The target is the transcription repressor NadR from Bacillota.

Target sequence: MDAAHRRKTITHILEEAKAPVSAAALAREFSVSRQIIVGDVALLRAAGLDIAATPRGYVLPKETTGLVRTVACVHPGEAMARELEIMVDQGCQVMDVVVEHPVYGQLTGQLRLASRYDVQEFVRLVSQRKAKPLSDLTGGVHLHTLRCPDEDSYRRVLAGLKAEGFLYPGE

Starting minibinder: REEKRRKINAVVQYFEDNVADPDYTEEEFISRASEILGEDLAKALARLMEENGISFAELFKHANSALLVALLIDVFDQ

Here is the predicted structure of the unmutated complex.
């Protein structure tokens, strides 16, 4: 089986999977190394496939009714937990953060937070950083990509963020 | 600044590409980070994680590249 056919088959496997599929499981399926599978997935992602890599394996999210929205936020670093809880409490998944760093420019990190538990674990780990609090150098606007069940959920997030004064621009 | 951003993004992309492999090790991650950042900065990353009490296992467990971005910024600010 050539590499192009293997990548197409990987896509079908991920599309049909009901649970994450590990790199090791795919390596066994195709009798190739894990590194070959990692490279295949990297190429599929570069080609635009929305494959998420998680500790339990690869996931190809099944988009059915959700919608993707962007929100701009500004707040002190201490408010980060509250900001993120507003989002997940309305049923939205916080997929990422985009920061405009004054020295390094625009940087993006994946979050994939869907619950208060996820938010609390992320904030705990970030708070273990002793060099700089999250409010330190940016002090400023950051973006989140949200996956929301519907437009009303998104609007409730905006209302909640506005009520706390976290929504940018501040109106 | 653009060179540093490219290096941050490359390390983050490598992390994201490998997070689905439960057999992936800290040694393999630091080795690749060393190829991208240089040995001194990769060692600084490992030291910073230890000093902050953020284990490699915990970083991978959460698959949270936003935390890795923050750590890499801290490395370059040293």
């Amino acid at each position: 089986m050539d590499a192009a056919h293997r990548r197409k088959t990987i896509t079908h496997i991920l599309e049909e999977a009901k649970a994450p599929v590990s790199a090791a499981a795919l390596a066994r399926e195709f009798s190739v190394s894990r590194q070959i599978i990692v490279g295949d997935v990297a190429l599929l992602r570069a080609a635009g496939l929305d494959i998420a890599a998680t500790p339990r394996g690869y996931v190809l999210p099944k988009e059915t009714t959700g919608l993707v929205r962007t929100v701009a936020c500004v707040h002190p670093g201490e408010a980060m937990a509250r900001e993120l809880e507003i989002m997940v409490d309305q049923g939205c998944q916080v997929m990422d953060v985009v920061v405009e760093h004054p020295v390094y420019g625009q940087l993006t990190g994946q979050l994939r937070l869907a619950s208060r538990y996820d938010v609390q674990e992320f904030v705990r780990l970030v708070s273990q950083r002793k060099a700089k609090p999250l409010s330190d150098l940016t002090g400023g606007v950051h973006l989140h990509t949200l996956r929301c069940p519907d437009e009303d959920s998104y609007r409730r997030v905006l209302a909640g963020l506005k009520a706390e004064g976290f929504l940018y621009p501040g109106e | 600044r653009e060179e540093k951003r490219r290096k941050i993004n490359a390390v983050v992309q490598y992390f994201e590409d490998n997070v689905a492999d439960p057999d992936y090790t800290e040694e393999e991650f630091i080795s690749r980070a060393s190829e991208i950042l240089g040995e001194d900065l990769a060692k600084a990353l490992a030291r910073l994680m230890e000093e902050n009490g953020i284990s490699f296992a915990e970083l991978f467990k959460h698959a949270n590249s936003a935390l890795l971005v923050a750590l890499l910024i801290d490395v370059f600010d040293q």

All structures and binding outcomes here are computer predictions, not measurements.

The first variant was N64T/L67K/D74E. The binder's loop residue N64 lay against target F122, while in helix 5, L67 covered target L125 and V126 and D74 formed a salt bridge with target R129. Carrying these edits, the binder was greatly impaired in predicted binding relative to its parent, the starting design. T64 added a hydrogen bond to the target's Q110 backbone, but K67 left L125 and E74 lost the bridge. Putting a charge on a hydrophobic patch and breaking an ion pair could both have hurt.

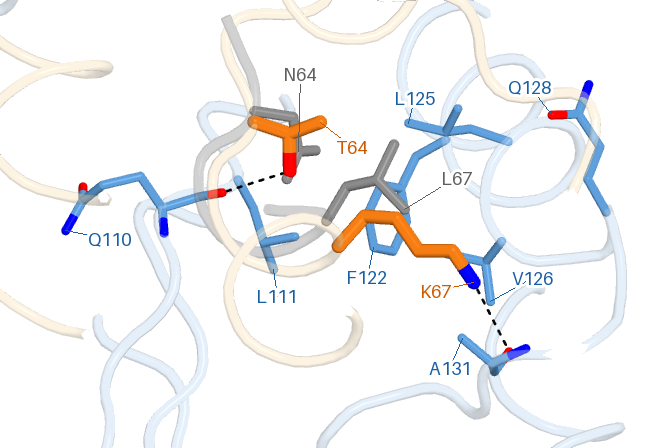
L67K and N64T near target Q110, F122, L125 and V126, with old side chains gray, new ones orange and target residues blue. Each close-up shows one of several predicted models, with close polar atoms joined by dashes; the text counts only contacts that most of the models share.

In Y14H/N52D/H62R, Y14 had no lasting target contact, N52 in helix 3 touched target R129 and hydrogen-bonded to the K130 backbone, and H62 in helix 4 rested on target L125. These edits favored binding in the prediction, and the variant became the parent. H14 stayed off the target, D52 kept the old contacts and added a backbone hydrogen bond to Q128, and R62 formed a salt bridge with target E121. Better charge matching is a plausible reason, though no edit was tested alone.

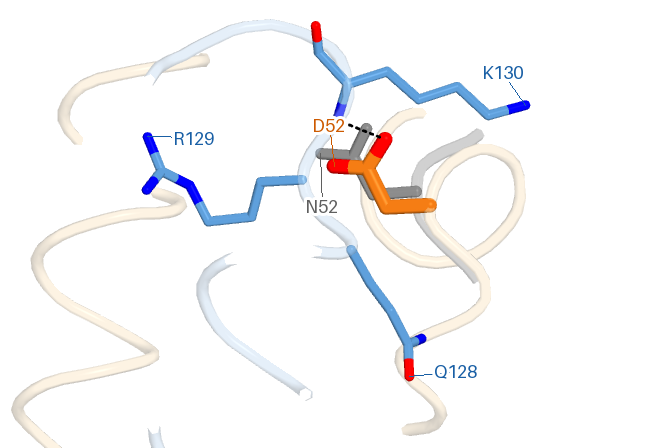
N52D beside target Q128, R129 and K130.

D21M/D52H/F60Y changed that new aspartate, along with loop residue D21, which paired with target R34, and F60, which grazed target P55. Its predicted binding fell far short of the parent's. The binder shifted, and M21 met target K8 instead of R34. Since H52 still engaged Q128 and R129, the lost salt bridge was the more obvious suspect.

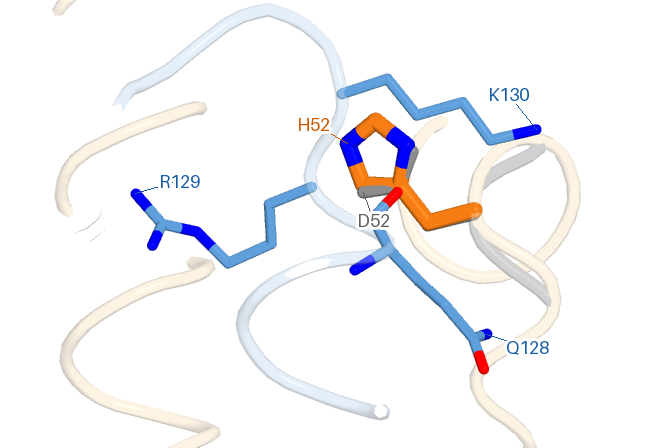
D52H near target Q128, R129 and K130, with the old binder laid onto the new pose.

Next came R5H/E16H/D77M. In helix 1, R5 lay along target Y104, G105 and Q106, and E16 touched target Q110; D77 in helix 5 hydrogen-bonded to target Y104 and paired with K132. Relative to the parent, the edits made a poorer predicted binder. H16 still met Q110, but H5 retained only Q106 and M77 lost its polar contacts. Thinner coverage of the Y104 loop may have been the cost.

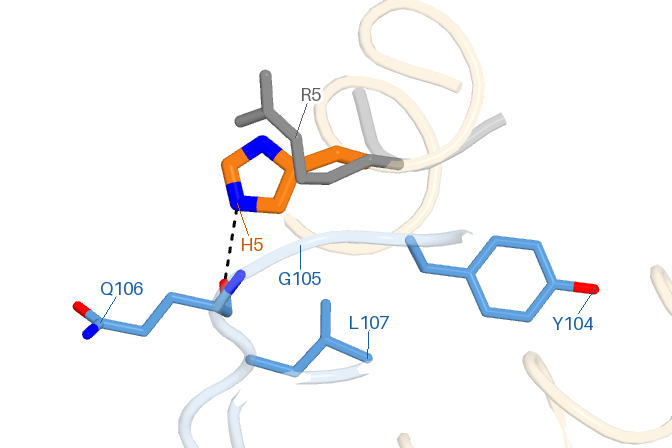
R5H beside target Y104, G105, Q106 and L107.

A20L/A70I/D77Q revisited D77. Loop residue A20 nestled against target A53, G57 and Y58, with a backbone hydrogen bond to A23, and A70 in helix 5 touched target R129 and L137. The edits rendered the binder neither more nor less potent in the prediction, and the parent stayed. I70 kept its partners, whereas L20 disengaged and Q77 only brushed the target. The contacts of A20 and D77 were apparently dispensable, unless the larger I70 compensated.

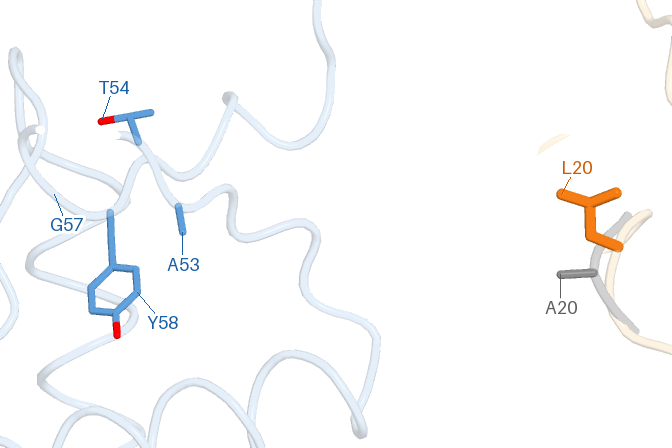
A20L near target A53, T54, G57 and Y58.

D21E/D23T/F76A altered two loop aspartates that contacted target R34, and F76, which leaned on target Y104 from helix 5. With these edits, the binder was severely impaired in predicted binding compared with the parent. It could not be placed reliably, so there were no new contacts to interpret. Disturbing the R34 site while removing an aromatic partner of Y104 may have loosened both regions.

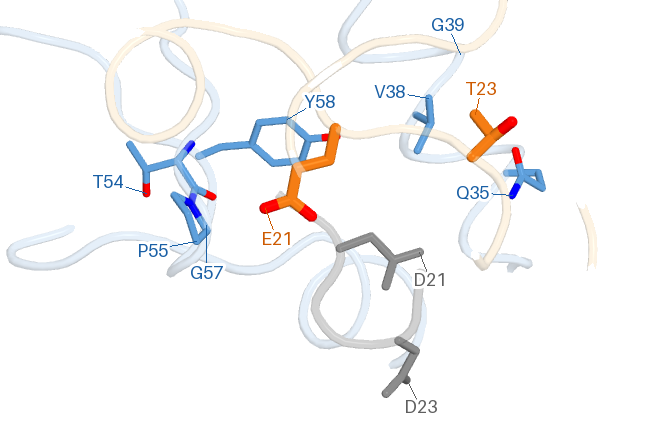
D21E and D23T near target Q35, V38 and P55, with the variant laid onto the parent's pose.

R5Y/V69A/D77E changed R5 and D77, both neighbors of target Y104, and V69, which touched target L107 from helix 5. The combination was predicted to disfavor binding. Y5 extended its contacts to L107 and E77 preserved the hydrogen bond and salt bridge, but A69 no longer reached the target. Lost hydrophobic contact there was a likely cause, although the tyrosine could not be cleared.

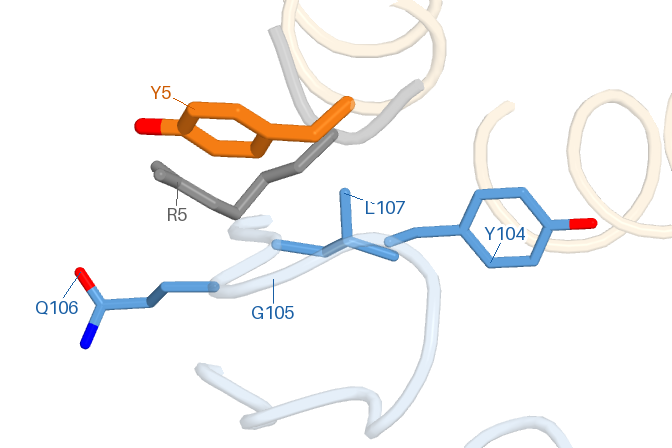
R5Y alongside target Y104, G105, Q106 and L107.

A20L/A63E/S65R combined the earlier leucine with edits around the start of helix 5. A63 touched target P55 and hydrogen-bonded through its backbone to R112, while S65 bonded to the target's Q110 backbone. Modelled binding underperformed the parent's by a wide margin, and no dependable arrangement emerged. Because A20L had been tolerated in other company, suspicion fell on E63 and R65, whose long, charged side chains may not fit where the backbones approach closely.

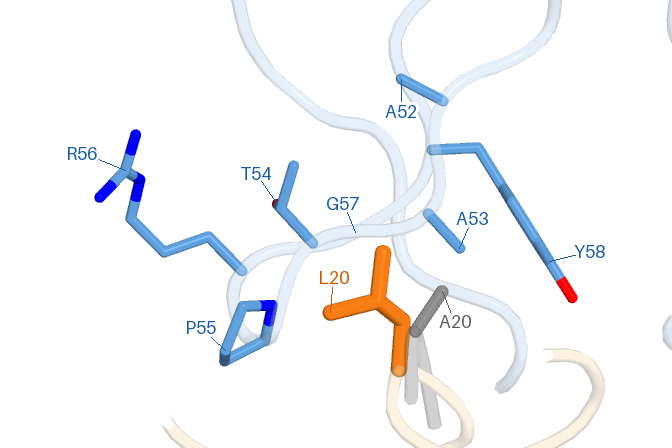
A20L near target A53, P55, G57 and Y58, with the variant laid onto the parent's pose.

In R5F/E28M/A66Y, R5 bordered the target's Y104 loop, E28 in helix 2 paired with target R34, and A66 sat against target G109, L111 and F122. Relative to the parent, this was a much poorer predicted binder. F5 touched Y104 and L107, M28 lost the salt bridge, and Y66 reached target V97, V126 and L134 as the binder moved. The large ring probably pushed the binder out of register, with binder V19 and A20 losing contacts some distance away.

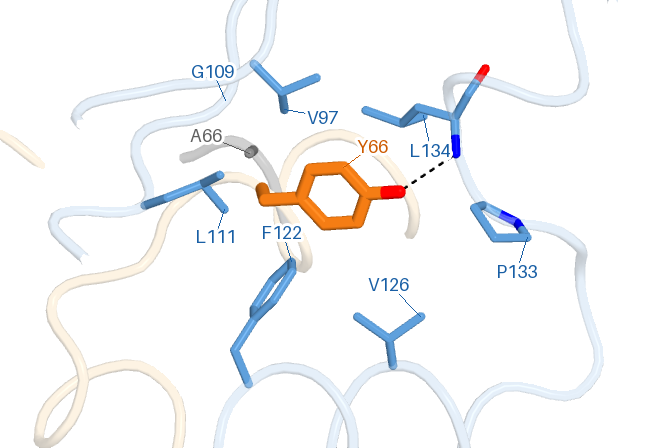
A66Y among target V97, L111, F122, V126 and L134.

E16W/V19A/E28L replaced binder residues that touched target Q110, A53 and R34, respectively. It rendered the binder less potent than the parent in the prediction. W16 still met Q110, but A19 and L28 lost contact, and neighboring A20 came away from the target. Losing the E28 salt bridge and trimming the valine could each have contributed.

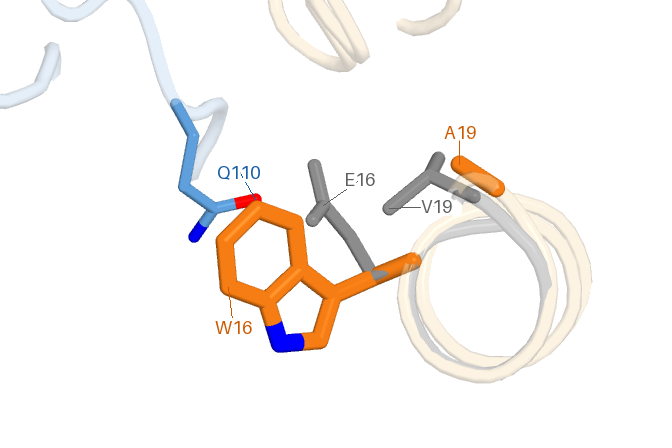
E16W and V19A with target Q110, the old binder laid onto the new pose.

A20D/L67K/D74E repeated two earlier edits, at the residues facing target L125, V126 and R129, and changed the alanine beside target A53 and Y58. Carrying them, the binder was greatly impaired in expected binding against the parent. D20 disengaged, K67 again kept V126 but not L125, and E74 again missed R129. The repetition implicated the L67K/D74E pair without separating its members.

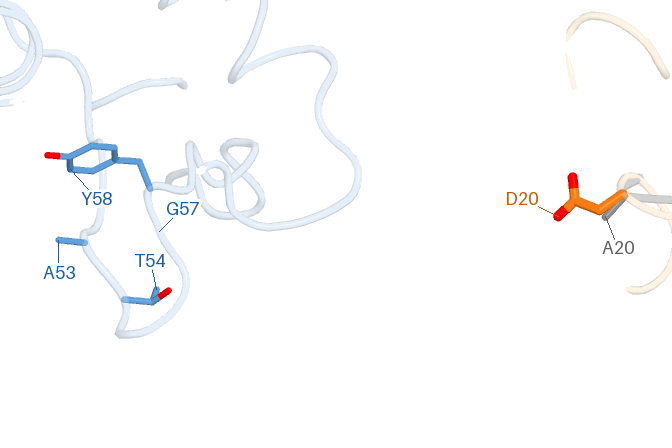
A20D near target A53, T54, G57 and Y58.

D21E/D23E/A63F lengthened both aspartates at target R34 and enlarged the alanine beside target P55. These edits strongly disfavored predicted binding, leaving the binder's position uncertain. The charges were conserved, so side-chain length at R34 or crowding at position 63 seemed the likelier problem.

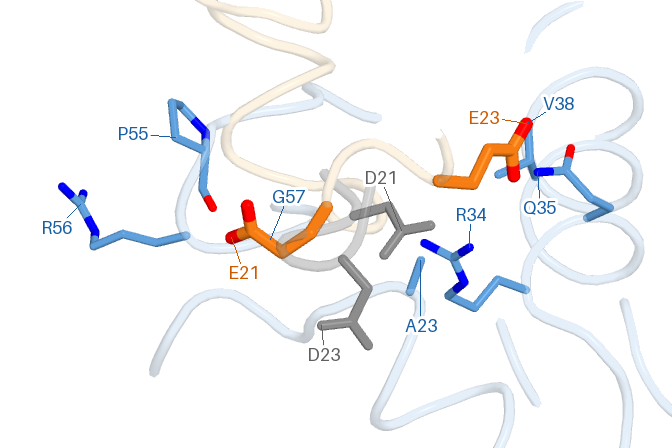
D21E and D23E near target A23, R34 and Q35, with the variant laid onto the parent's pose.

E16K/N18Y/A63L changed E16, next to target Q110, N18, which skimmed target Q35 and V38, and again A63. Its computed binding lagged far behind the parent's, with no trustworthy placement. Every larger residue at position 63 had now accompanied this result, suggesting a tight space, though K16 might also have been repelled by target R112.

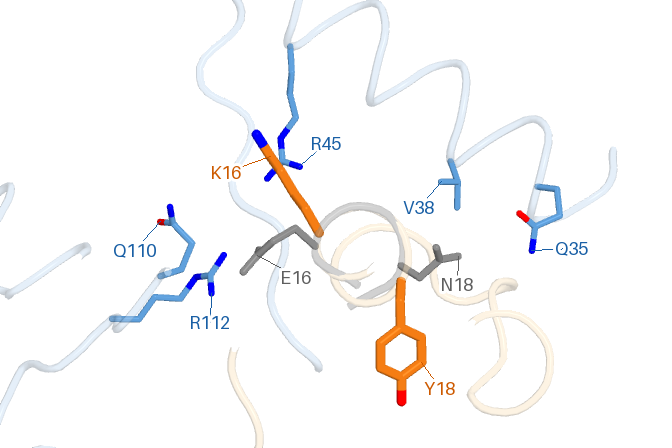
E16K and N18Y near target Q35, V38, Q110 and R112, with the variant laid onto the parent's pose.

A20H/E51D/L67E altered A20 by target A53, E51 in helix 3, whose backbone bonded to target K130, and L67 on target L125 and V126. Relative to the parent, it made a far poorer predicted binder. H20 and D51 made no lasting contacts, while E67 kept its neighbors and even paired with target R129. That bridge presumably could not repay the cost of burying a carboxylate, consistent with the results for lysine here.

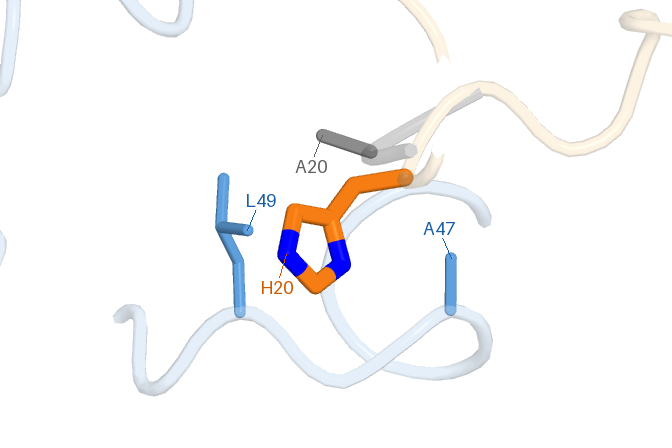
A20H with target A47 and L49, the old binder laid onto the new pose.

In R1G/N9Q/A63G, the N-terminal R1 touched target V103, N9 in helix 1 only grazed target Q106 to T108, and A63 lay by target P55 and R112. The edits rendered the binder more potent than the parent in the prediction and were kept. G1 made little contact, Q9 reached L107 and hydrogen-bonded to the T108 backbone, and G63 gave up P55 but kept its bond to R112. Binder R62 also paired with target D118. The glutamine's extra reach and a less crowded loop may both have helped.

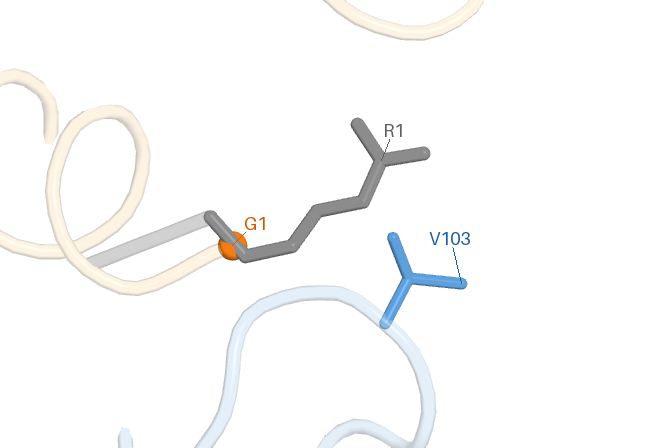
R1G beside target V103.

The best design overall was therefore R1G/N9Q/Y14H/N52D/H62R/A63G, with a confidently modelled interface and far better predicted binding than the start.

Final sequence: GEEKRRKIQAVVQHFEDNVADPDYTEEEFISRASEILGEDLAKALARLMEEDGISFAELFKRGNSALLVALLIDVFDQ

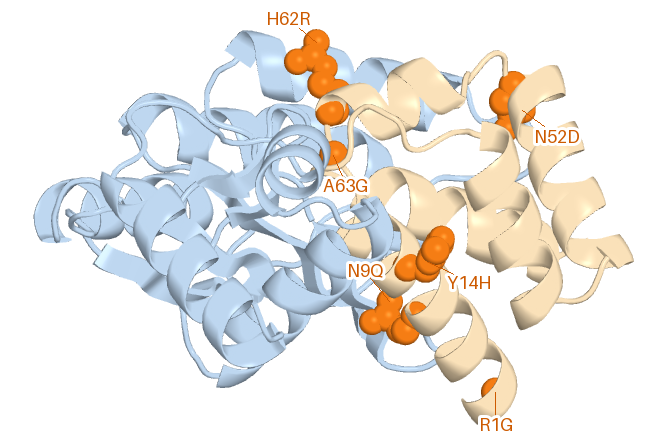
The final complex, with the target pale blue, the binder pale orange and side chains that differ from the start as orange spheres.

Because edits always came in groups, the preferences at single positions remained inferences. The predictions favored a hydrophobic center, with binder L67 on target L125 and V126, V69 on L107, and I8, I73 and F76 around Y104. They favored small residues where the backbones met: glycine or alanine at binder position 63, and S65 and A66 against target Q110. Around this center, the preferred design placed acidic D21 and E28 at target R34, D74 at R129 and D52 beside Q128 to K130, with basic R62 near target D118 and E121. It also kept R5 along the Y104 loop and used Q9 to reach the T108 backbone.

The changes to avoid, by these predictions, were charge at position 67, bulk at 63 or 66, shrinking V69, and replacing the acids at 21, 28 or 74, even with glutamate for aspartate. Extra contacts were no guarantee of better predicted binding when they came with a displaced binder or a buried charge.